Reading a minibinder interface against a Streptomyces regulator

The target is an AfsR/SARP family transcriptional regulator from an unclassified Streptomyces, possibly just one domain of it. The binding site is mostly helical, with a few adjoining loops, and mixes hydrophobic and charged side chains. The binder has 85 residues and meets it with two helices.

Target sequence: MRYLILGVTEARDERGAALPLGGMRLRALLAALALRPGRAVPVTELVADVWADELPADATAALQALVGRLRRVLGKDALTSGPGGYRLVARPEDVDLYVFERLARQGGAELEADALADAARTLRNALAVLSREVVDG

Starting binder: MKKKKKKKKEKKEREELSEELSRIPEKIYEFALDKYGISKDVFEEYRENGREAAEEIMEEYFELFNEIKEELFEVLEAVEKKAKK

Predicted complex (target, then binder):
């Protein structure tokens, strides 16, 4: 599973196909979880992220329903719940933000080492991450 | 003599590109964090003024993102030019 949060929030399966997230609230929930991959996010933070100043009467129940919808889209093993809140079962390499950070750092190191051809390739791949382009190479 | 001076200038130019590049991951991370605040504005605008108004806020959001992409593209072009000699 790959998570794209640097533009319109998307989740893509192993084949690169976009999963049906539907509306803005489900996308906001996914983005909030994917910013902290593998870490539990408190219910209070998730409620604030998704509803901002328009809290539902029963925010905990509304969040539970939204998490249930997200779980149906991503799969049963994609999310966990516990006393610390909800957690996206993911690593930084599954999230475009952190893939970009790694590639930019790698390109910088290659540039400092005067490996110009490698640096150009790595930076081209980093730019492709920001543009959601398929990278051949 | 000429060759040594050219090599020193090229090293300084490479070091300047590396320094510029080193700031881009931080800008992208800060953009990702600020996206949270922009998302709140989009939800509020949609509620009060409809989908079209919310889309205008989203367009401003993507303009900021595109500015960072352009900065990275300029670094890439400079590196590619140096790689070709």
């Amino acid at each position: 599973m790959r998570y794209l949060i640097l533009g319109v929030t998307e989740a893509r399966d192993e084949r690169g196909a976009a999963l049906p997230l539907g509306g803005m609230r489900l996308r906001a929930l996914l983005a909030a979880l994917a910013l902290r991959p593998g870490r539990a996010v408190p219910v209070t933070e998730l409620v604030a992220d998704v509803w901002a100043d328009e809290l539902p009467a029963d925010a905990t129940a509304a969040l539970q329903a939204l998490v249930g919808r997200l779980r149906r889209v991503l799969g049963k093993d994609a999310l966990t719940s516990g006393p610390g809140g909800y957690r996206l079962v993911a690593r930084p390499e599954d999230v475009d933000l952190y893939v970009f950070e790694r590639l930019a750092r790698q390109g910088g190191a290659e540039l400092e080492a005067d490996a110009l051809a490698d640096a150009a390739r790595t930076l081209r791949n980093a730019l492709a991450v920001l543009s959601r382009e398929v990278v051949d190479g | 003599m000429k060759k040594k001076k050219k090599k020193k200038k090229e090293k300084k130019e490479r070091e300047e590109l590396s320094e510029e590049l080193s700031r881009i991951p931080e800008k992208i991370y800060e953009f990702a964090l600020d996206k949270y605040g922009i998302s709140k504005d989009v939800f509020e605008e949609y509620r009060e003024n409809g989908r079209e108004a919310a889309e205008e806020i989203m367009e401003e959001y993507f303009e900021l993102f595109n500015e960072i992409k352009e900065e990275l593209f300029e670094v890439l072009e400079a590196v590619e030019k140096k790689a070709k000699k």

Every structure and effect here comes from computational prediction, and none from measurement. Each candidate makes substitutions in the parent sequence, meaning the best binder up to that point. Because substitutions arrive in groups, their individual effects can only be inferred.

1. Q: If P25Y+K69L+L72A were built, would it beat the parent sequence at binding the target? A: Probably not; it is predicted to fall far short, with no reliable bound structure. In the parent, binder Pro25 rests on target Ala104, Lys69 on target Leu130, and Leu72 on target Phe100, Ala126 and Leu127. Alanine is probably too short to fill that last hydrophobic patch, and tyrosine may crowd Ala104.

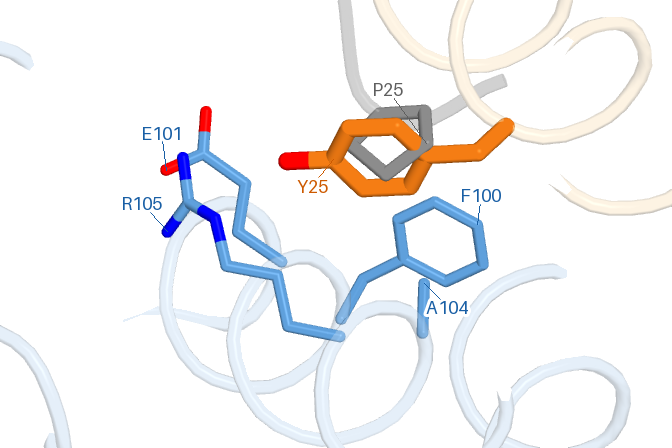
P25Y (old side chain gray, new orange) is laid onto the parent's pose beside target Phe100, Glu101, Ala104 and Arg105 (blue). The close-ups each come from a single predicted structure, whose polar contacts are dashed; the text counts only contacts that most of the models share.

2. Q: Would L21G+R47Y strengthen the binder's grip? A: No, the predicted grip weakens greatly, and the binder cannot be placed with confidence. Glycine removes the side chain that covers target Gly108 and Leu123, and it tends to destabilize helices. Tyrosine cannot keep the salt bridge from binder Arg47 to target Glu54.

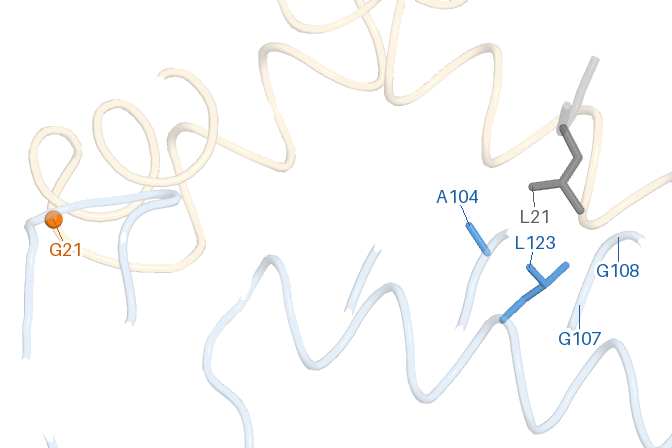
L21G is laid onto the parent's pose near target Ala104, Gly107, Gly108 and Leu123.

3. Q: What verdict would you give Y29R+I38L? A: Favourable; predicted binding goes up. On the binder's first helix, Tyr29 lies against target Leu97, whereas Arg29 forms a salt bridge with target Glu101. Binder residue 38 makes no lasting contact in either form, so the new charge pair is the likelier cause, perhaps helped by binder Glu44 no longer sitting near the like-charged target Asp53. This candidate becomes the parent sequence.

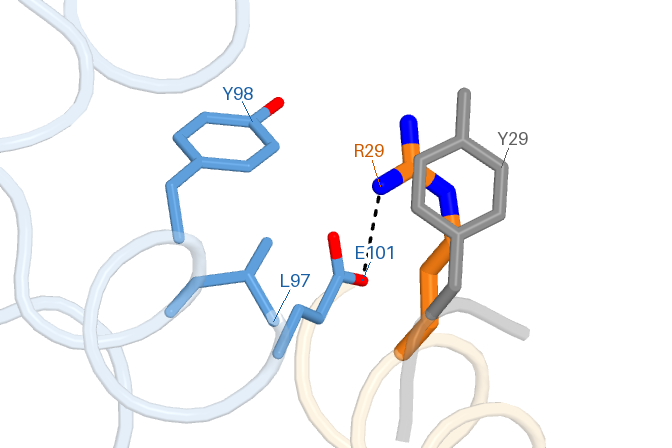
Y29R is shown with target Leu97, Tyr98 and Glu101.

4. Q: Does L21F+I24Q+F73L+K82R bind more tightly or more loosely than the parent sequence? A: Much more loosely, by prediction. Binder Phe21 reaches beyond target Leu123 to Ala104, Gly107, Gly108 and Leu111. However, binder Gln24 and Leu73 only graze target Phe100 and Leu127, which their predecessors cover, and residue 82 stays marginal. Touching more residues in one place evidently does not guarantee a better interface.

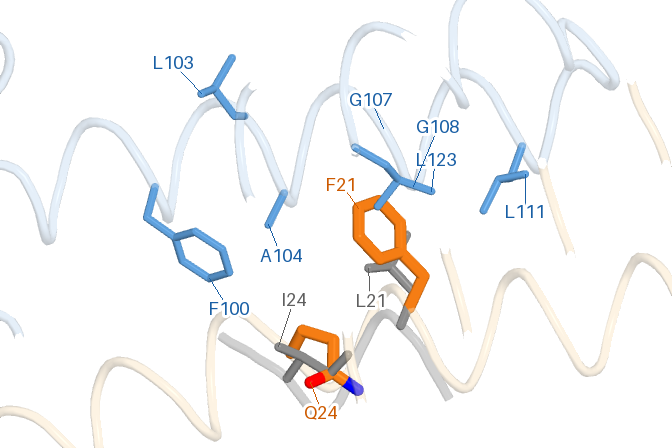
L21F and I24Q are shown with target Phe100, Ala104, Gly108, Leu111 and Leu123.

5. Q: Would Y36H+L72I+F73R+L76H outdo the parent sequence? A: Probably not; the model puts it far behind. Binder His36 trades target Ala31 for Asp49. On the second helix, Ile72 loses target Ala126 and Arg73 hardly reaches target Leu127. Binder His76 hydrogen-bonds to the backbone of target Ala120, but it also puts a polar ring against Leu123 and Leu127, a surface that probably prefers hydrocarbon.

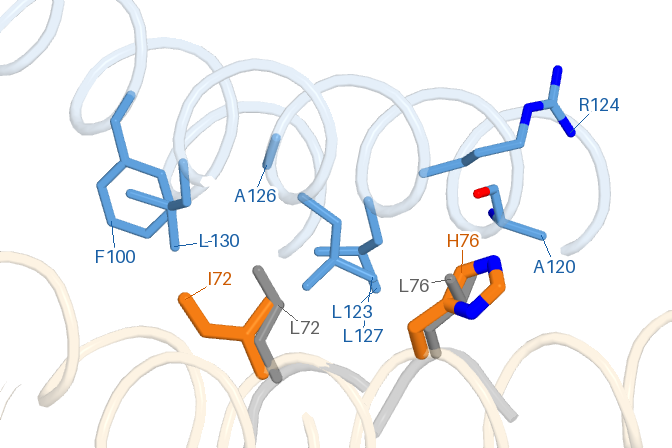
L72I and L76H are shown with target Phe100, Ala120, Leu123, Arg124 and Leu127.

6. Q: Would P25A+F43Q+E80R+K82Q tighten the hold on the target? A: No, predicted binding stays roughly where it was, and the parent sequence is kept. Binder Ala25 loosens the contact with target Ala104, Gln43 takes over phenylalanine's contact with target Met24, and Gln82 settles against target Leu116. Binder Arg80 turns a salt bridge with target Arg124 into a pairing of like charges. Either that bridge matters little or other changes offset its loss.

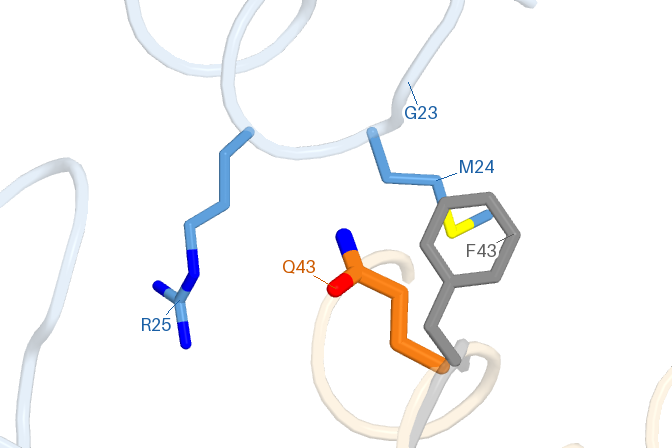
F43Q is shown with target Gly23, Met24 and Arg25.

7. Q: How would you judge I28W+K40Y+L76E? A: Very unfavourable; predicted binding drops sharply and no dependable complex emerges. Binder Ile28 fits among target Leu6, Phe100 and Leu130, where tryptophan may be too bulky. Glutamate at binder position 76 would bring a charge against target Ala120 and Leu123, even with Arg124 nearby. Binder Lys40 has little contact to lose.

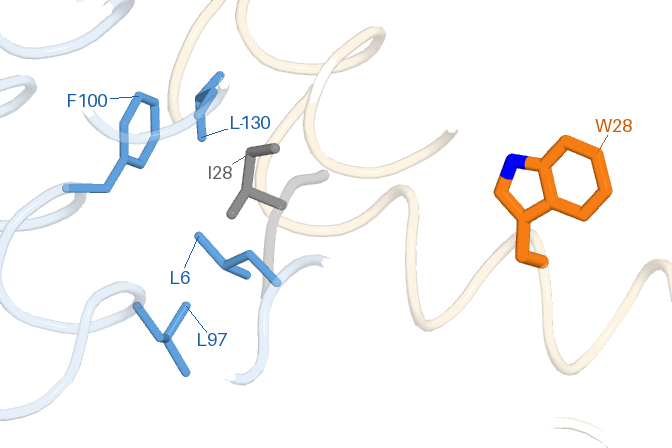
I28W is laid onto the parent's pose among target Leu6, Leu97, Phe100 and Leu130.

8. Q: Is R29F+F65L+V75L+E80H a tighter or looser binder than the parent sequence? A: Far looser in the prediction, which finds no convincing pose. The substitutions remove the arginine and glutamate that pair with target Glu101 and Arg124, and shrink binder Phe65, which covers target Leu6 and Leu130. Binder Val75 only brushes target Leu123 in the parent, so its part is unclear.

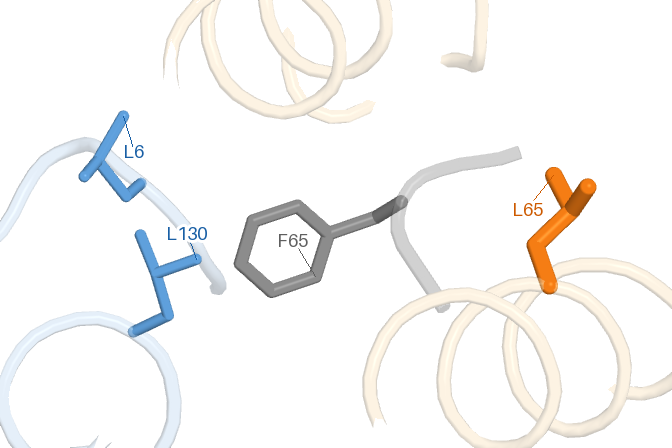
F65L is laid onto the parent's pose beside target Leu6 and Leu130.

9. Q: If R29H+L33V+F65M+F73Y were made, would it beat the parent sequence? A: Probably not; it is expected to fall short. Binder His29 keeps a hydrogen bond to target Glu101 but lacks arginine's dependable charge. Binder Val33 and Tyr73 retreat from target Leu35 and Leu127. Binder Met65 loses target Leu6, and the unchanged Ile28 loses both Leu6 and Leu130, suggesting a looser hydrophobic core.

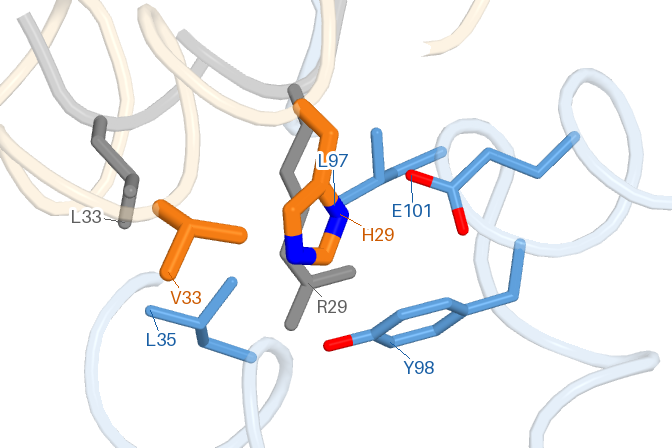
R29H and L33V are shown with target Leu35, Leu97, Tyr98 and Glu101.

10. Q: Would I28D+F62L+L76F+E80D strengthen the grip? A: No, it is predicted to weaken it severely, leaving the binding mode unresolved. Aspartate would bury a charge where binder Ile28 meets target Leu6, Phe100 and Leu130, which is usually costly. The other substitutions shrink the side chain over target Gly7, enlarge the one over Ala120 and Leu123, and shorten the partner of Arg124.

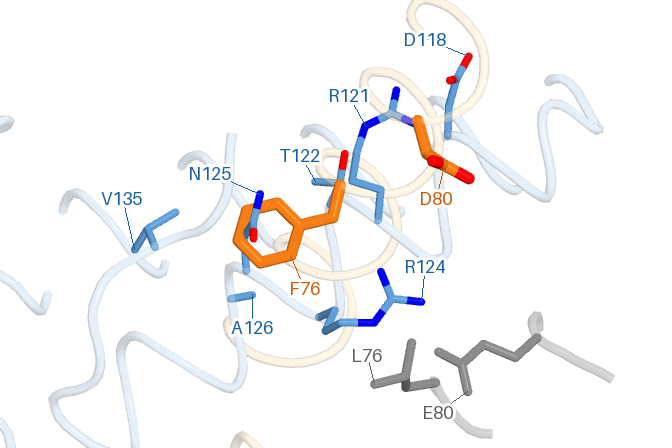
L76F and E80D are laid onto the parent's pose, with target Arg121, Arg124, Asn125 and Ala126 drawn.

11. Q: What is your verdict on I28M+K35L+F65Y+V79M? A: Strongly unfavourable; computed binding falls and the pose is uncertain. Leucine cannot make binder Lys35's side-chain hydrogen bonds to target Thr9 and the Gly7 backbone. Binder Tyr65 adds a hydroxyl near target Leu6 and Leu130. Flexible methionines may also fit less snugly than Ile28 does in the core, or Val79 against target Leu111, Leu116, Ala119 and Ala120.

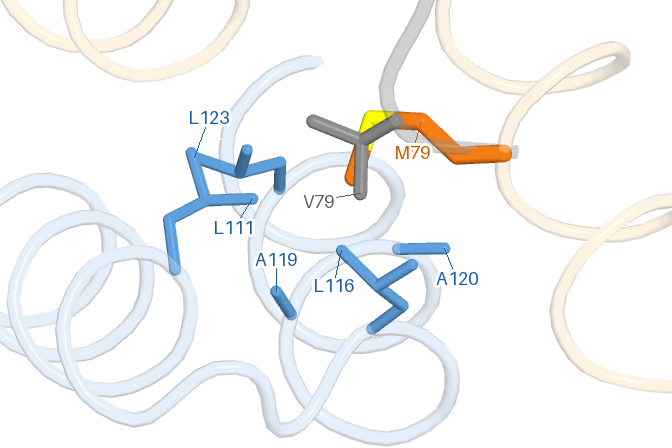
V79M is shown with target Leu111, Leu116, Ala119, Ala120 and Leu123.

12. Q: Does P25I+G37F+F43E hold the target more tightly or more loosely than the parent sequence? A: More tightly, the model says. Binder Ile25 extends proline's contact with target Ala104 to Glu101 and Arg105, and removing a mid-helix proline may steady the helix. Binder Phe37 makes no persistent contact, while Glu43 gives up target Met24 and just reaches Arg25. Ile25 is the most plausible contributor, and all three substitutions carry forward.

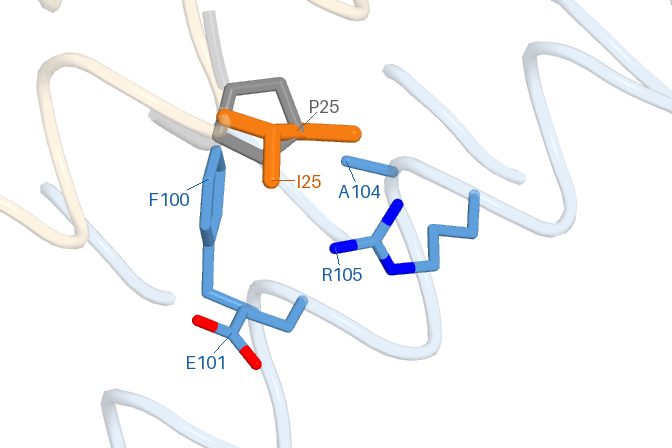
P25I is shown with target Phe100, Glu101, Ala104 and Arg105.

13. Q: Would S18F+F31H+K35Q+K40S, once built, beat the parent sequence? A: Most likely, yes; predicted binding improves. Binder Phe18 gives up a hydrogen bond to target Glu112 but lies across both that residue and Gly108, whose missing side chain leaves room for a ring. Binder Lys35 has no stable contact in this parent, whereas Gln35 hydrogen-bonds to target Thr9 and the Ile5 backbone and touches Ala31. Binder His31 and Ser40 make little contact, the latter easing off target Ala52. This is the new parent sequence.

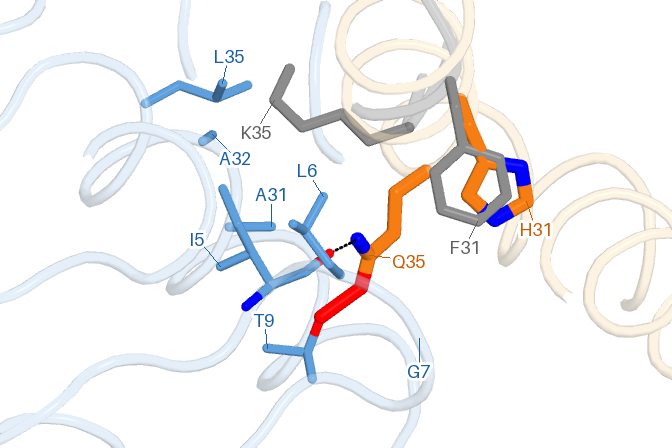
K35Q and F31H are shown with target Ile5, Leu6, Gly7, Thr9 and Ala31.

14. Q: Would F18H+I25W+A32W+L72D improve the grip? A: No, the modelled grip is much weaker, and the binder sits differently. Its His18 moves from target Gly108 and Glu112 to Leu111 and Leu116, Trp25 spreads toward target Leu123, and Trp32 lands on target Leu97 and Phe100. Binder Asp72 loses leucine's hold on target Phe100 and Leu127. Two bulky rings and a charge facing a hydrophobic patch plausibly force the shift.

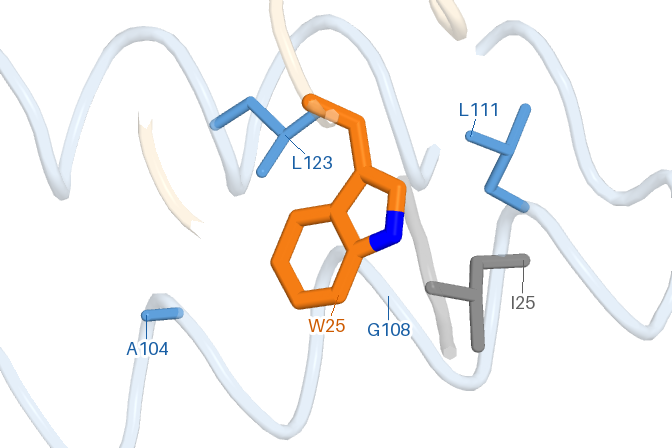
I25W is shown with the old binder laid onto the new pose, near target Ala104, Gly108, Leu111 and Leu123.

15. Q: How would you rate R14I+L72F+L76Q? A: Very unfavourable; predicted binding collapses, with no trustworthy arrangement of the chains. Isoleucine forfeits binder Arg14's salt bridge to target Asp114. Binder Phe72 may crowd target Phe100 and Leu127, while Gln76 brings a polar amide to target Ala120 and Leu123.

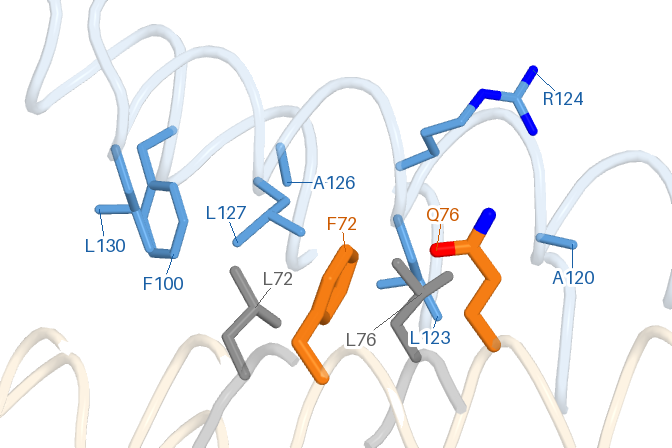
L72F and L76Q are laid onto the parent's pose near target Phe100, Ala120, Leu123, Arg124 and Leu127.

16. Q: Is A32F+A83W tighter or looser on the target than the parent sequence? A: Looser, according to the prediction. Binder Phe32 reaches target Ile5, Ala31 and Leu35, and Trp83 adds target Ala117 to its contact with Leu116. Yet binder Leu33 and Tyr36 lose target Leu35, and Gln35 loses target Ala31. The ring at position 32 seems to displace its neighbours from the surface they cover.

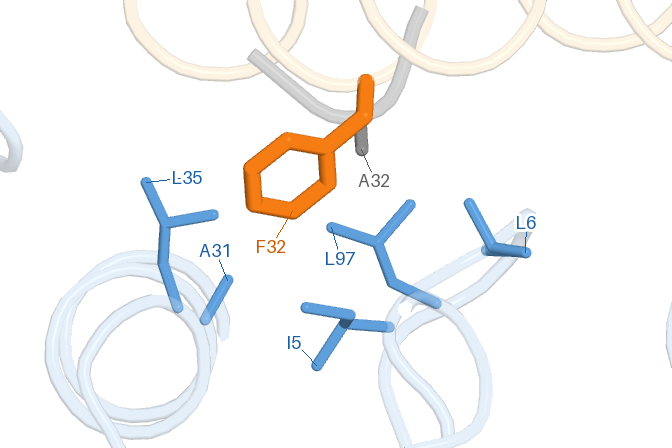
A32F is shown with target Ile5, Leu6, Ala31, Leu35 and Leu97.

17. Q: If Y36P+S39A+M58L were built, would it beat the parent sequence? A: Most likely, yes; it is predicted to bind better. Binder Pro36 loses tyrosine's hydrogen bond to target Arg36 but keeps Ala32, Leu35 and Asp49 and adds Ala31. Binder Ala39 adds target Arg25 to its contact with Met24, and Leu58 stays on Met24. Nearby, binder Gln35 gains a hydrogen bond to the target Gly7 backbone, Phe37 reaches target Asp49, and Ser40 meets target Trp51. The compact proline may let this stretch settle closer. These substitutions are kept.

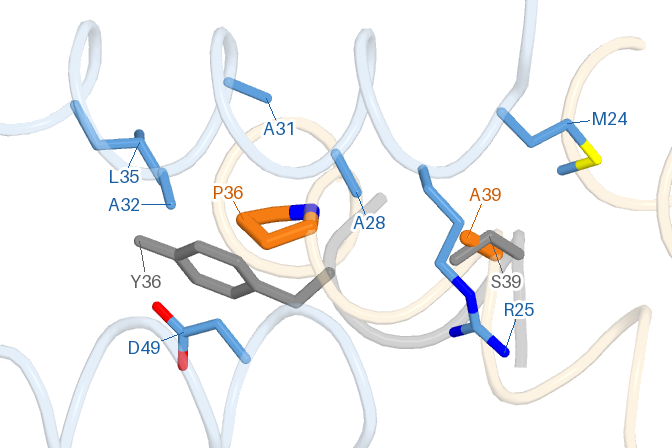
Y36P and S39A are shown with target Met24, Arg25, Ala31, Ala32, Leu35 and Asp49.

Candidate 17 is the best overall, combining the substitutions of candidates 3, 12, 13 and 17. It is predicted to bind far better than the starting binder, with a confidently modelled interface.

Final binder: MKKKKKKKKEKKEREELFEELSRIIEKIREHALDQPFLASDVEEEYRENGREAAEEILEEYFELFNEIKEELFEVLEAVEKKAKK

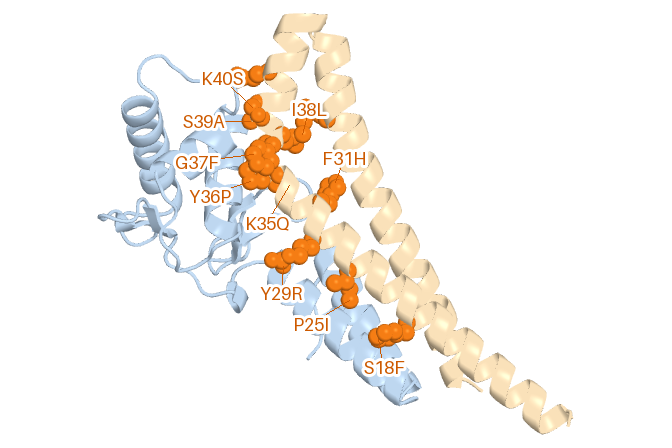
The final complex shows the target in pale blue and the binder in pale orange, with side chains that differ from the start as orange spheres.

What does this target want? The predictions favour a well-fitted hydrophobic core: binder Ile28 and Phe65 over target Leu6 and Leu130, Leu72 and Phe73 on target Leu127, and Leu21 and Leu76 on target Leu123. Every candidate altering these positions fares worse, though none changes one alone.

Around that core, they favour a ring at binder position 18 over target Gly108, a branched hydrocarbon at 25 over target Ala104, and compact side chains at 32, 36 and 39. The favoured polar partners are binder Arg29 for target Glu101 and Gln35 for target Thr9 and the nearby backbone. The final design also has salt bridges from binder Arg14, Glu43, Arg47 and Glu80 to target Asp114, Arg25, Glu54 and Arg124 respectively, though the last may be dispensable.

The predictions argue against charged or polar groups at binder positions 28, 72 and 76, large rings at 25, 28 and 32, and extra bulk that gains contacts by displacing existing ones.